The target is an AraC-type arabinose-binding/dimerisation domain-containing protein from Brevibacterium.

Target sequence: MPTPQIVADTSELEVPPRMSGSAWQLTPPERDLDANIITLPAADEIRAHTGPDLDVLIHVLSGSGTLETAADTLDLSPGLIVWLPRRSTRRFLAGPSGLTYFSVHQRKPGLSIGSRPPLRT

Starting antibody Fv, numbered sequentially along each chain: VH: QVQLVQSGAEVKKPGASVKVSCKAFGYTFTDYNIHWVRQAPGQGLEWVGWINPKSGDTRYAQKFQGRVTMTRDTSISTAYMELSRLRSDDTAVYYCARENKDLNYALDSWGQGTMVTVSS VL: DIQMTQSPSSVSASVGDRVTIACQASQDISEELNWYQQRPGKAPQLLIYKASKLQSGVPSRFSGSGSGTDFTLTINSLQPEDFATYYCQQHLISRTTFGGGTKLEIK

This is the structural model for those sequences.
């Protein structure tokens, strides 16, 4: 049985310069949540897309940016918690000092098909 | 018919620069980003960067930042990639490709490739 | 940056076989994944976009599936012209990345 453990300290997170994407992931193999700390350097973006068939919560940790939605463009700043409904459209654009946020959503367990050789149909 | 036609093969010495061109036909050049993707002999595809021909904005892979410059001339529908301070491991075929955001930003048309060989 | 891992690196199969190729992203990329086919000596060609949508002119024996981090390309009833290398590509983050490729060899 897994036991409670500290998995990160966001006050001590070191992000490589110009890194774009996930700087930290939740990794315990038995889990029902997927979580990431996402970082974007200045002016980088996560392009407009439709999100998964799961709700996502994000918590802005540092920097600034915008979140474009179907209805509005929301200004992001540290401390904000944003709810991203399932299948909602979104585009993230990092501001001049970049954007870093924590995200969490339900983990859909990967389909385990059993042991098939890679050459199978 | 959408077509991208690239300049011919280049042979360069280490430390030189190369500039590859990509001329677009059959569509409105300024409506689609142009990507540059390279492939060393026997290796996979490696993204170099893109340019927005309308604005001139660029994004480069971190590996090439500081050595690559992408430009365009909208009057002749041509994109360019210049790679400086060449090394032998820059030997590759360099492709240009059109990004189509209506096809989920897929690279839906590719140039024929330009072989750049860097040898002493 | 998002790492894209393809498996297997190569596969050998016979005409008529069903072949499945995997692509795994280092983080959730939703459905923002494209597949390309590259025949020897040729430029790559778009095969599938948005994980599962066939490009115009692509035979229906090709299909794609997946979302999040795990994606597959399936070829039903392999044909001789399918001998090629296949690449996945994420474009969700503007610094796009390709997988390492899967070379499909006909026995």
């Amino acid at each position: 049985m897994p036991t409670p453990q500290i998995v990160a300290d966001t006050s001590e997170l070191e992000v490589p310069p110009r890194m774009s994407g996930s700087a930290w992931q939740l990794t315990p193999p038995e889990r029902d949540l997927d979580a990431n700390i996402i970082t974007l350097p200045a002016a980088d973006e996560i392009r407009a897309h439709t999100g998964p068939d799961l709700d996502v919560l994000i918590h802005v940790l540092s920097g600034s940016g915008t979140l474009e939605t179907a209805a509005d463009t929301l200004d992001l700043s540290p401390g904000l918690i944003v709810w991203l409904p399932r299948r909602s459209t979104r585009r993230f654009l990092a501001g001049p000092s970049g954007l870093t946020y924590f995200s969490v959503h339900q983990r859909k367990p990967g389909l385990s098909i059993g042991s098939r050789p890679p050459l199978r149909t | 018919q959408v077509q991208l036609v690239q300049s011919g093969a280049e042979v360069k010495k280490p430390g030189a620069s190369v500039k590859v061109s990509c001329k677009a036909f059959g569509y409105t050049f300024t409506d689609y980003n142009i990507h540059w993707v390279r492939q060393a002999p026997g290796q996979g595809l490696e993204w170099v960067g893109w340019i927005n021909p309308k604005s001139g904005d660029t994004r480069y892979a971190q590996k090439f930042q500081g050595r690559v410059t992408m430009t365009r001339d909208t009057s002749i529908s041509t994109a360019y990639m210049e790679l400086s301070r060449l090394r032998s491991d820059d030997t590759a075929v360099y492709y240009c490709a059109r990004e189509n955001k209506d096809l989920n930003y897929a690279l839906d048309s590719w140039g024929q490739g330009t072989m750049v060989t860097v040898s002493s | 940056d998002i790492q894209m891992t393809q498996s297997p690196s190569s596969v050998s199969a016979s005409v008529g076989d069903r072949v499945t190729i995997a692509c795994q992203a280092s983080q959730d990329i939703s459905e923002e994944l494209n597949w390309y086919q590259q025949r020897p000596g040729k430029a790559p060609q778009l095969l599938i976009y948005k994980a599962s949508k066939l490009q115009s002119g692509v035979p229906s024996r090709f299909s794609g599936s997946g979302s999040g981090t795990d994606f597959t390309l399936t070829i039903n009833s392999l044909q001789p012209e399918d001998f090629a290398t296949y690449y996945c590509q994420q474009h969700l983050i503007s610094r796009t990345t390709f997988g390492g490729g899967t070379k499909l060899e006909i026995k």

All structures and outcomes here are computed predictions, not measurements.

## Mutant 1

The starting design is the first template, the best design so far. Light His91, which grazes target Arg47, goes to Phe. Light Leu92, which rests against target Ile46 and His49 and shares a backbone hydrogen bond with Arg47, goes to His. Computed binding goes down. No reliable pose emerges, though histidine may be too polar beside Ile46.

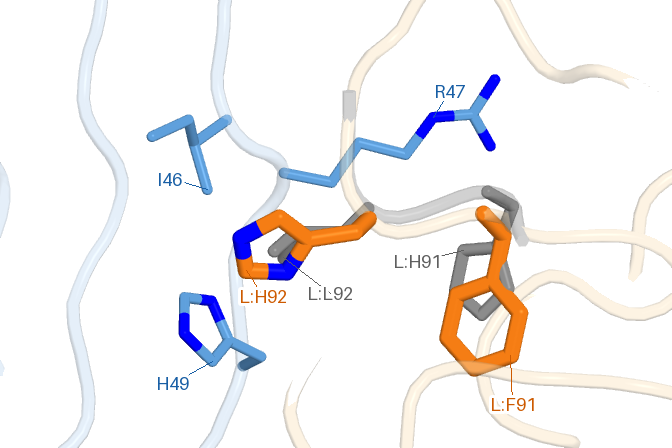
Light Leu92 to His and His91 to Phe, with old side chains gray, new ones orange, and target Ile46, Arg47 and His49 blue. Throughout, dashed lines are the polar contacts of just the one model drawn; a bond that most other predictions lack is treated as absent in the text.

## Mutant 2

The mutations are light Gln27 to Thr, Ser30 to Tyr and Leu92 to Asp. Gln27 and Ser30 hydrogen-bond to the target backbone at Ser22 and Thr50, respectively, and Leu92 covers target Ile46. The calculation strongly disfavors the set. The pose is uncertain, but burying a carboxylate against isoleucine is plausibly costly.

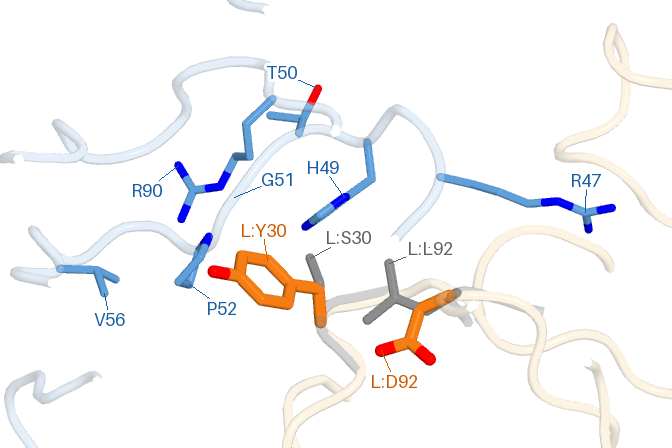
Light Ser30 to Tyr and Leu92 to Asp, overlaid on the template's pose near target Arg47, His49 and Thr50.

## Mutant 3

Light Glu32 to Tyr and Ile93 to Gln replace side chains touching target His49 and Ser20, respectively. The pair is predicted to be damaging. Without a dependable model of the complex, the cause stays open.

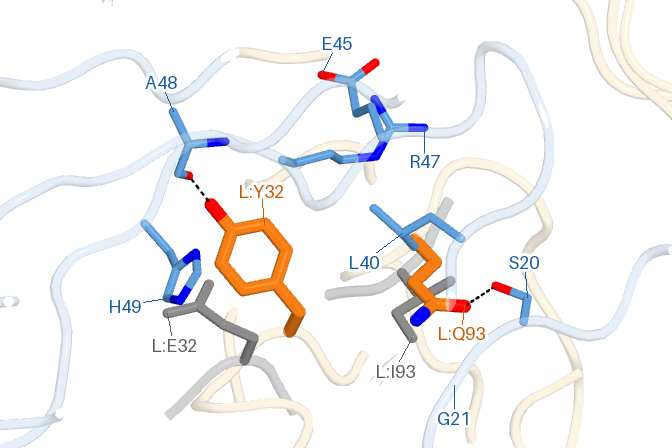
Light Ile93 to Gln and Glu32 to Tyr near target Ser20, Leu40 and His49.

## Mutant 4

Heavy Arg59 to Phe accompanies light Glu32 to His. The arginine hydrogen-bonds to the backbone of target Ala43 and pairs with Asp44, while the glutamate meets target His49. Computed binding falls, and the new contacts cannot be placed. Either mutation could be responsible.

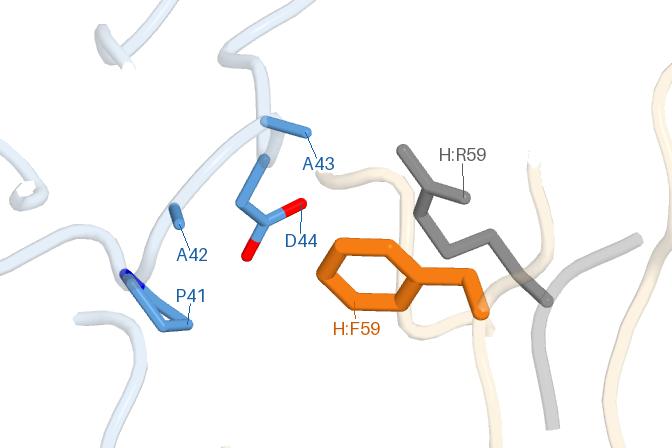
Heavy Arg59 to Phe near target Ala43 and Asp44.

## Mutant 5

Light Ser30 to Tyr and Leu92 to Ile alter the residues at the target's Thr50 backbone and its Ile46 and His49 side chains. The pair is predicted to be tolerated, with no clear gain, so the template stays.

Tyr30 lies against target His49 and Pro52, and Ile92 keeps leucine's contacts, probably because it matches in size and hydrophobicity. As the pose shifts, target Asp44 trades its salt bridge with light Arg95 for a hydrogen bond with light Ser94.

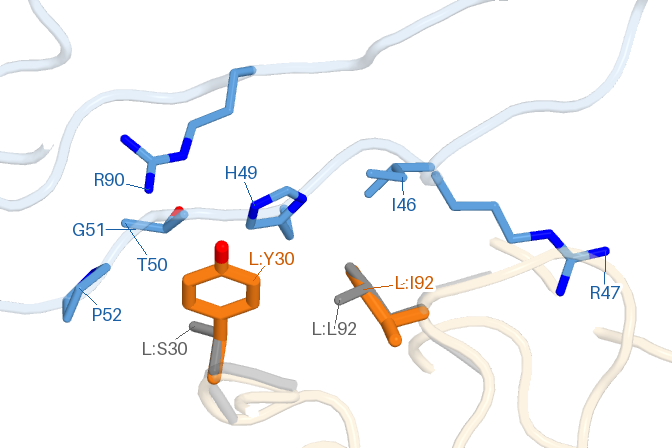
Light Leu92 to Ile and Ser30 to Tyr near target Ile46, His49 and Pro52.

## Mutant 6

Heavy Arg59, at target Ala43 and Asp44, goes to Pro. Light Glu32, at target His49, goes to Thr, and light Ile93, at target Ser20, goes to Phe. The combination is predicted to be advantageous and becomes the template.

In a shifted pose, Phe93 spans target Ser20, Gly21, Ile38, Leu40 and Ile46. Light Ser94 gains a hydrogen bond to the target's Glu45 backbone, and light Arg95 settles against Asp44. Pro59 and Thr32 hardly reach the target. The ring's coverage of a hydrophobic patch is the likeliest benefit, although it is not tested alone.

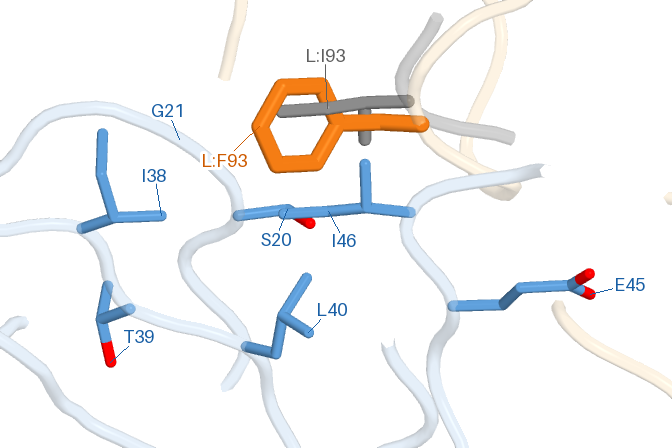
Light Ile93 to Phe near target Ser20, Ile38, Leu40 and Ile46.

## Mutant 7

Heavy Glu99, salt-bridged to target Arg47, goes to Val, and light Phe93, on the hydrophobic patch, returns to Ile. Computed binding drops sharply. No trustworthy pose remains, perhaps because a charge pair and the aromatic contact disappear together.

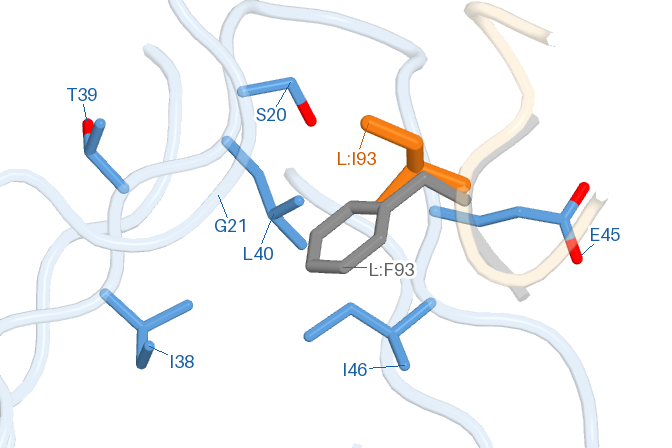
Light Phe93 to Ile near target Ile38, Leu40 and Ile46.

## Mutant 8

Heavy Tyr105, lying against target Arg47, goes to Val, and light Leu92, on target Ile46 and His49, goes to Thr. This is predicted to be very damaging. The complex is poorly defined, but both shorter side chains may leave gaps.

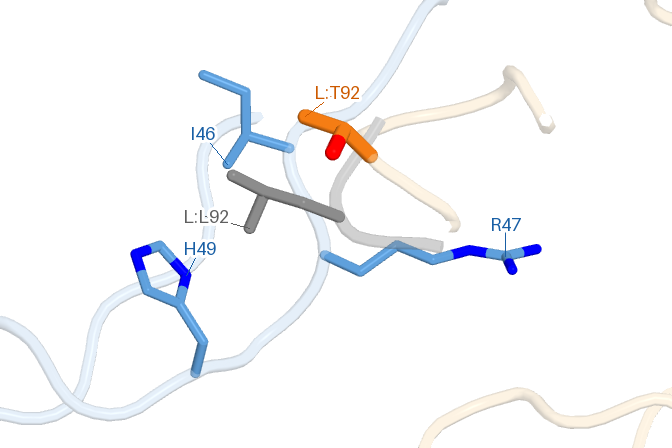
Light Leu92 to Thr, overlaid on the template's pose near target Ile46, Arg47 and His49.

## Mutant 9

Heavy Thr28 to Ile and Tyr105 to His join light Arg95 to His. Thr28 has no lasting target contact, Tyr105 touches target Arg47, and Arg95 forms a salt bridge with target Asp44. The mutant is strongly disfavored by the calculation.

Ile28 stays out of contact and His105 still meets Arg47. His95 touches target Ser20 and hydrogen-bonds to Asp44. The pose moves, costing light Gln27 its packing against target Gly21 and Ser22, and light Phe93 its Ser20 contact. A short, mostly neutral histidine may substitute poorly for arginine.

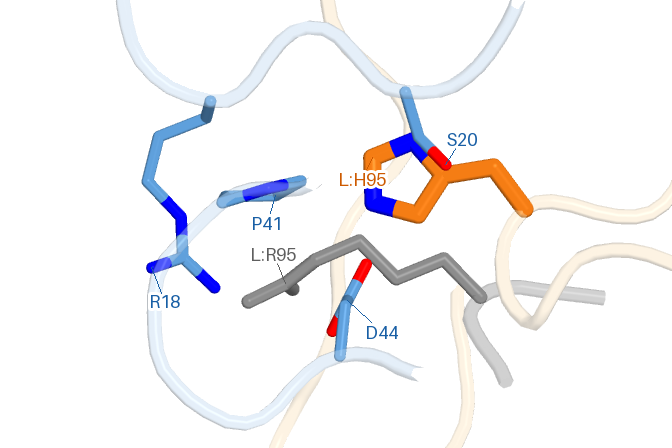
Light Arg95 to His near target Arg18, Ser20 and Asp44.

## Mutant 10

Heavy Tyr105 to Asp comes with light Leu92 to Trp and Ser94 to Arg. Tyr105 meets target Arg47, Leu92 covers target Ile46 and His49, and Ser94 hydrogen-bonds to the target's Glu45 backbone. Computed binding goes down.

Asp105 and Arg94 form salt bridges with target Arg47 and Glu45, respectively, and Trp92 keeps leucine's contacts. However, the pose shifts, and contacts vanish between heavy Gln65 and target Arg18, light Asp1 and target Ser20, and light Phe93 and target Ile38. The added charge pairs apparently fail to repay this displacement.

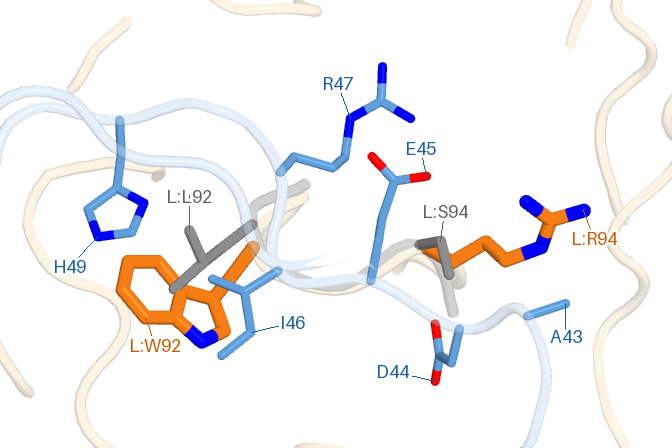
Light Leu92 to Trp and Ser94 to Arg near target Asp44, Glu45, Ile46 and His49.

## Mutant 11

Heavy Tyr105 to Arg and light Arg95 to Gln change the partners of target Arg47 and Asp44. The predicted damage is large, with no settled pose. Electrostatics may explain it, since one mutation puts like charges together and the other removes an attraction.

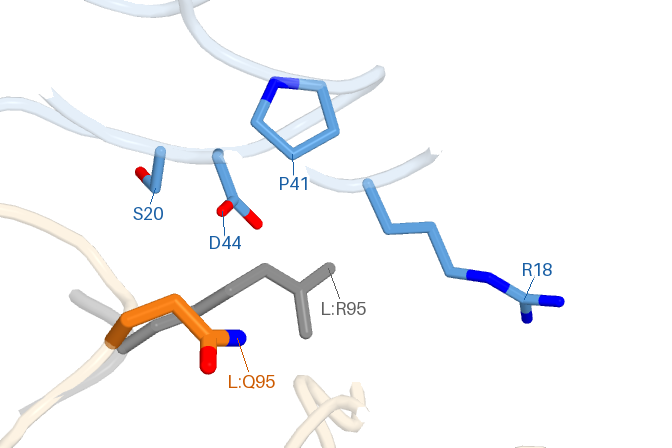
Light Arg95 to Gln, overlaid on the template's pose near target Arg18 and Asp44.

## Mutant 12

Light Ser94, bonded to the target's Glu45 backbone, goes to Ala, and light Arg95, paired with target Asp44, goes to Ile. Computed binding falls steeply. The new contacts are uncertain, but nonpolar side chains probably suit this acidic stretch poorly.

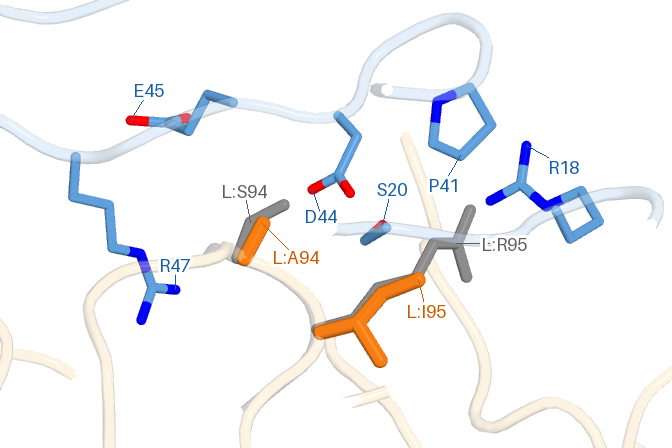
Light Arg95 to Ile and Ser94 to Ala near target Asp44 and Glu45.

## Mutant 13

Heavy Glu99 to Lys joins light Thr32 to Ser and Arg95 to Asn. Glu99 and Arg95 form salt bridges with target Arg47 and Asp44, while Thr32 skims target His49. The calculation heavily disfavors the mutant and gives no reliable pose. Lysine likely repels Arg47, and asparagine cannot balance Asp44's charge.

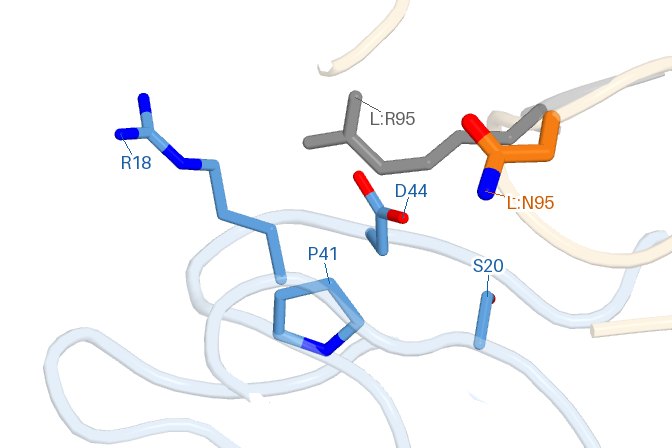
Light Arg95 to Asn, overlaid on the template's pose near target Ser20 and Asp44.

## Mutant 14

Heavy Ser55, without a stable target contact, goes to Asp, and light Thr32, just brushing target His49, returns to Glu. Computed binding goes up, and both mutations enter the template. Glu32 rests against His49, while Asp55 gains no steady contact. Glutamate's longer reach is the more plausible cause.

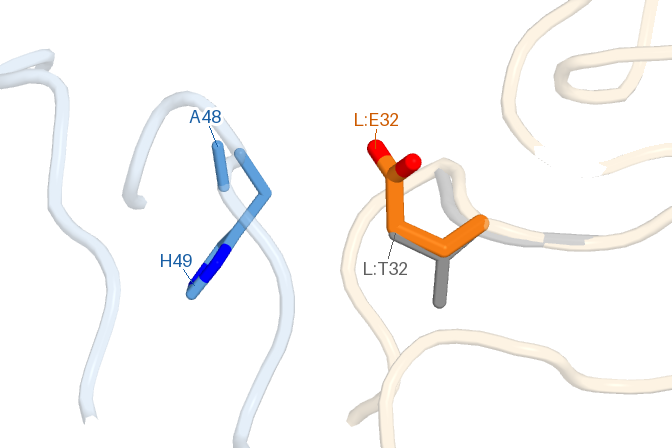
Light Thr32 to Glu near target Ala48 and His49.

## Mutant 15

Heavy Asp55, off the interface, returns to Ser, and light His91, at the edge of target Arg47, goes to Ser. The pair is favored by the calculation and becomes the template. Ser55 has no lasting contact and Ser91 only grazes Arg47, so the contacts do not explain the gain.

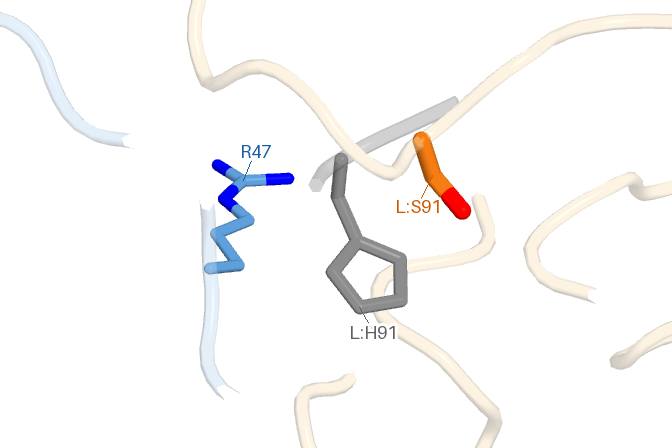
Light His91 to Ser near target Arg47.

## Mutant 16

Light Leu92, on target Ile46 and His49, goes to Val. Light Arg95, which pairs with target Asp44, touches Ser20 and lies near the like-charged Arg18, goes to Asn. The result is predicted to be severely damaging.

Val92 holds target His49 and the Arg47 backbone but loses Ile46, and Asn95 scarcely reaches Ser20. The pose shifts, parting heavy Gln62 from target Arg18. Both replacements seem too short.

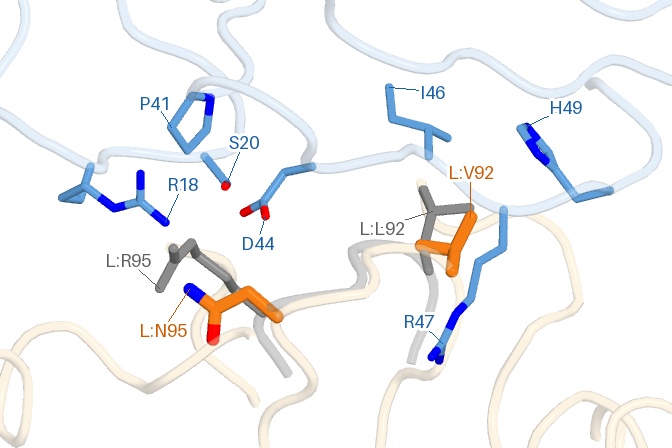
Light Leu92 to Val and Arg95 to Asn near target Ser20, Asp44, Ile46 and His49.

## Mutant 17

Heavy Tyr105 to Trp accompanies light Glu32 to Leu and Phe93 to Leu. The old residues meet target Arg47, His49 and the hydrophobic patch, respectively. Computed binding declines.

In the shifted pose, Trp105 touches target Arg47 and Ala48, Leu32 retains His49, and the light Ser91 backbone hydrogen-bonds to Arg47. Leu93 reaches only target Ser20 and Ile46, so lost coverage of Gly21, Ile38 and Leu40 probably outweighs the additions.

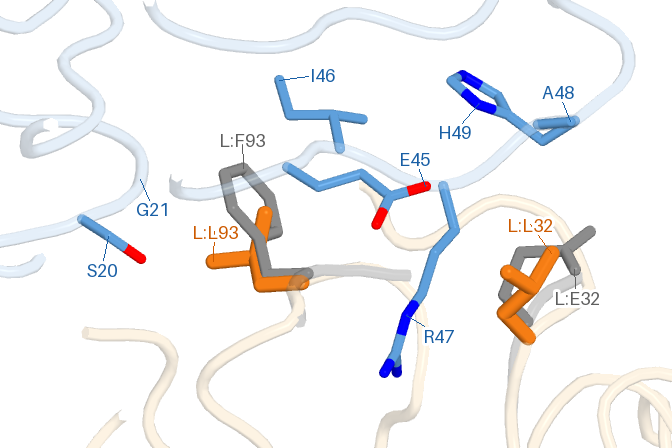
Light Phe93 to Leu and Glu32 to Leu near target Ser20, Ile46 and His49.

## Final design

Mutant 15 is the best overall, strongly favored over the start by the calculation. It carries heavy Arg59 to Pro, light His91 to Ser and light Ile93 to Phe.

Final sequence: VH: QVQLVQSGAEVKKPGASVKVSCKAFGYTFTDYNIHWVRQAPGQGLEWVGWINPKSGDTPYAQKFQGRVTMTRDTSISTAYMELSRLRSDDTAVYYCARENKDLNYALDSWGQGTMVTVSS VL: DIQMTQSPSSVSASVGDRVTIACQASQDISEELNWYQQRPGKAPQLLIYKASKLQSGVPSRFSGSGSGTDFTLTINSLQPEDFATYYCQQSLFSRTTFGGGTKLEIK

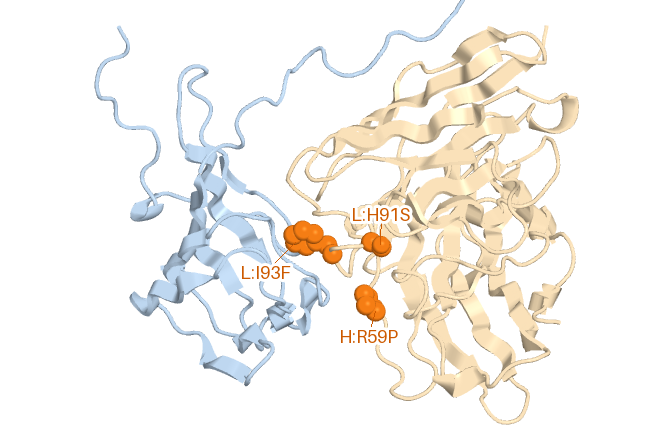
The final complex, with the target pale blue, the binder pale orange and side chains that differ from the start as orange spheres.

## What the target wants

The predictions favor an interface centered on light residues 92 to 95. Light 93 does best as Phe, covering target Ile38, Leu40 and Ile46. Light 92 suits Leu or Ile against target Ile46 and His49. Light Ser94 hydrogen-bonds to the target's Glu45 backbone, and light Arg95 offers length and positive charge beside target Asp44. Every mutant replacing that arginine fares much worse, although mutant 5 suggests the salt bridge is not its only contribution.

Around this core, the calculation prefers acidic heavy Glu99 and aromatic heavy Tyr105 at target Arg47, light Glu32 at target His49, and a small Ser at light 91. It disfavors designs with short, polar or oversized residues at light 92, smaller ones at light 93, positive charge facing Arg47, or extra salt bridges gained at the expense of existing contacts. Because every mutant combines mutations, these single-position preferences remain inferences.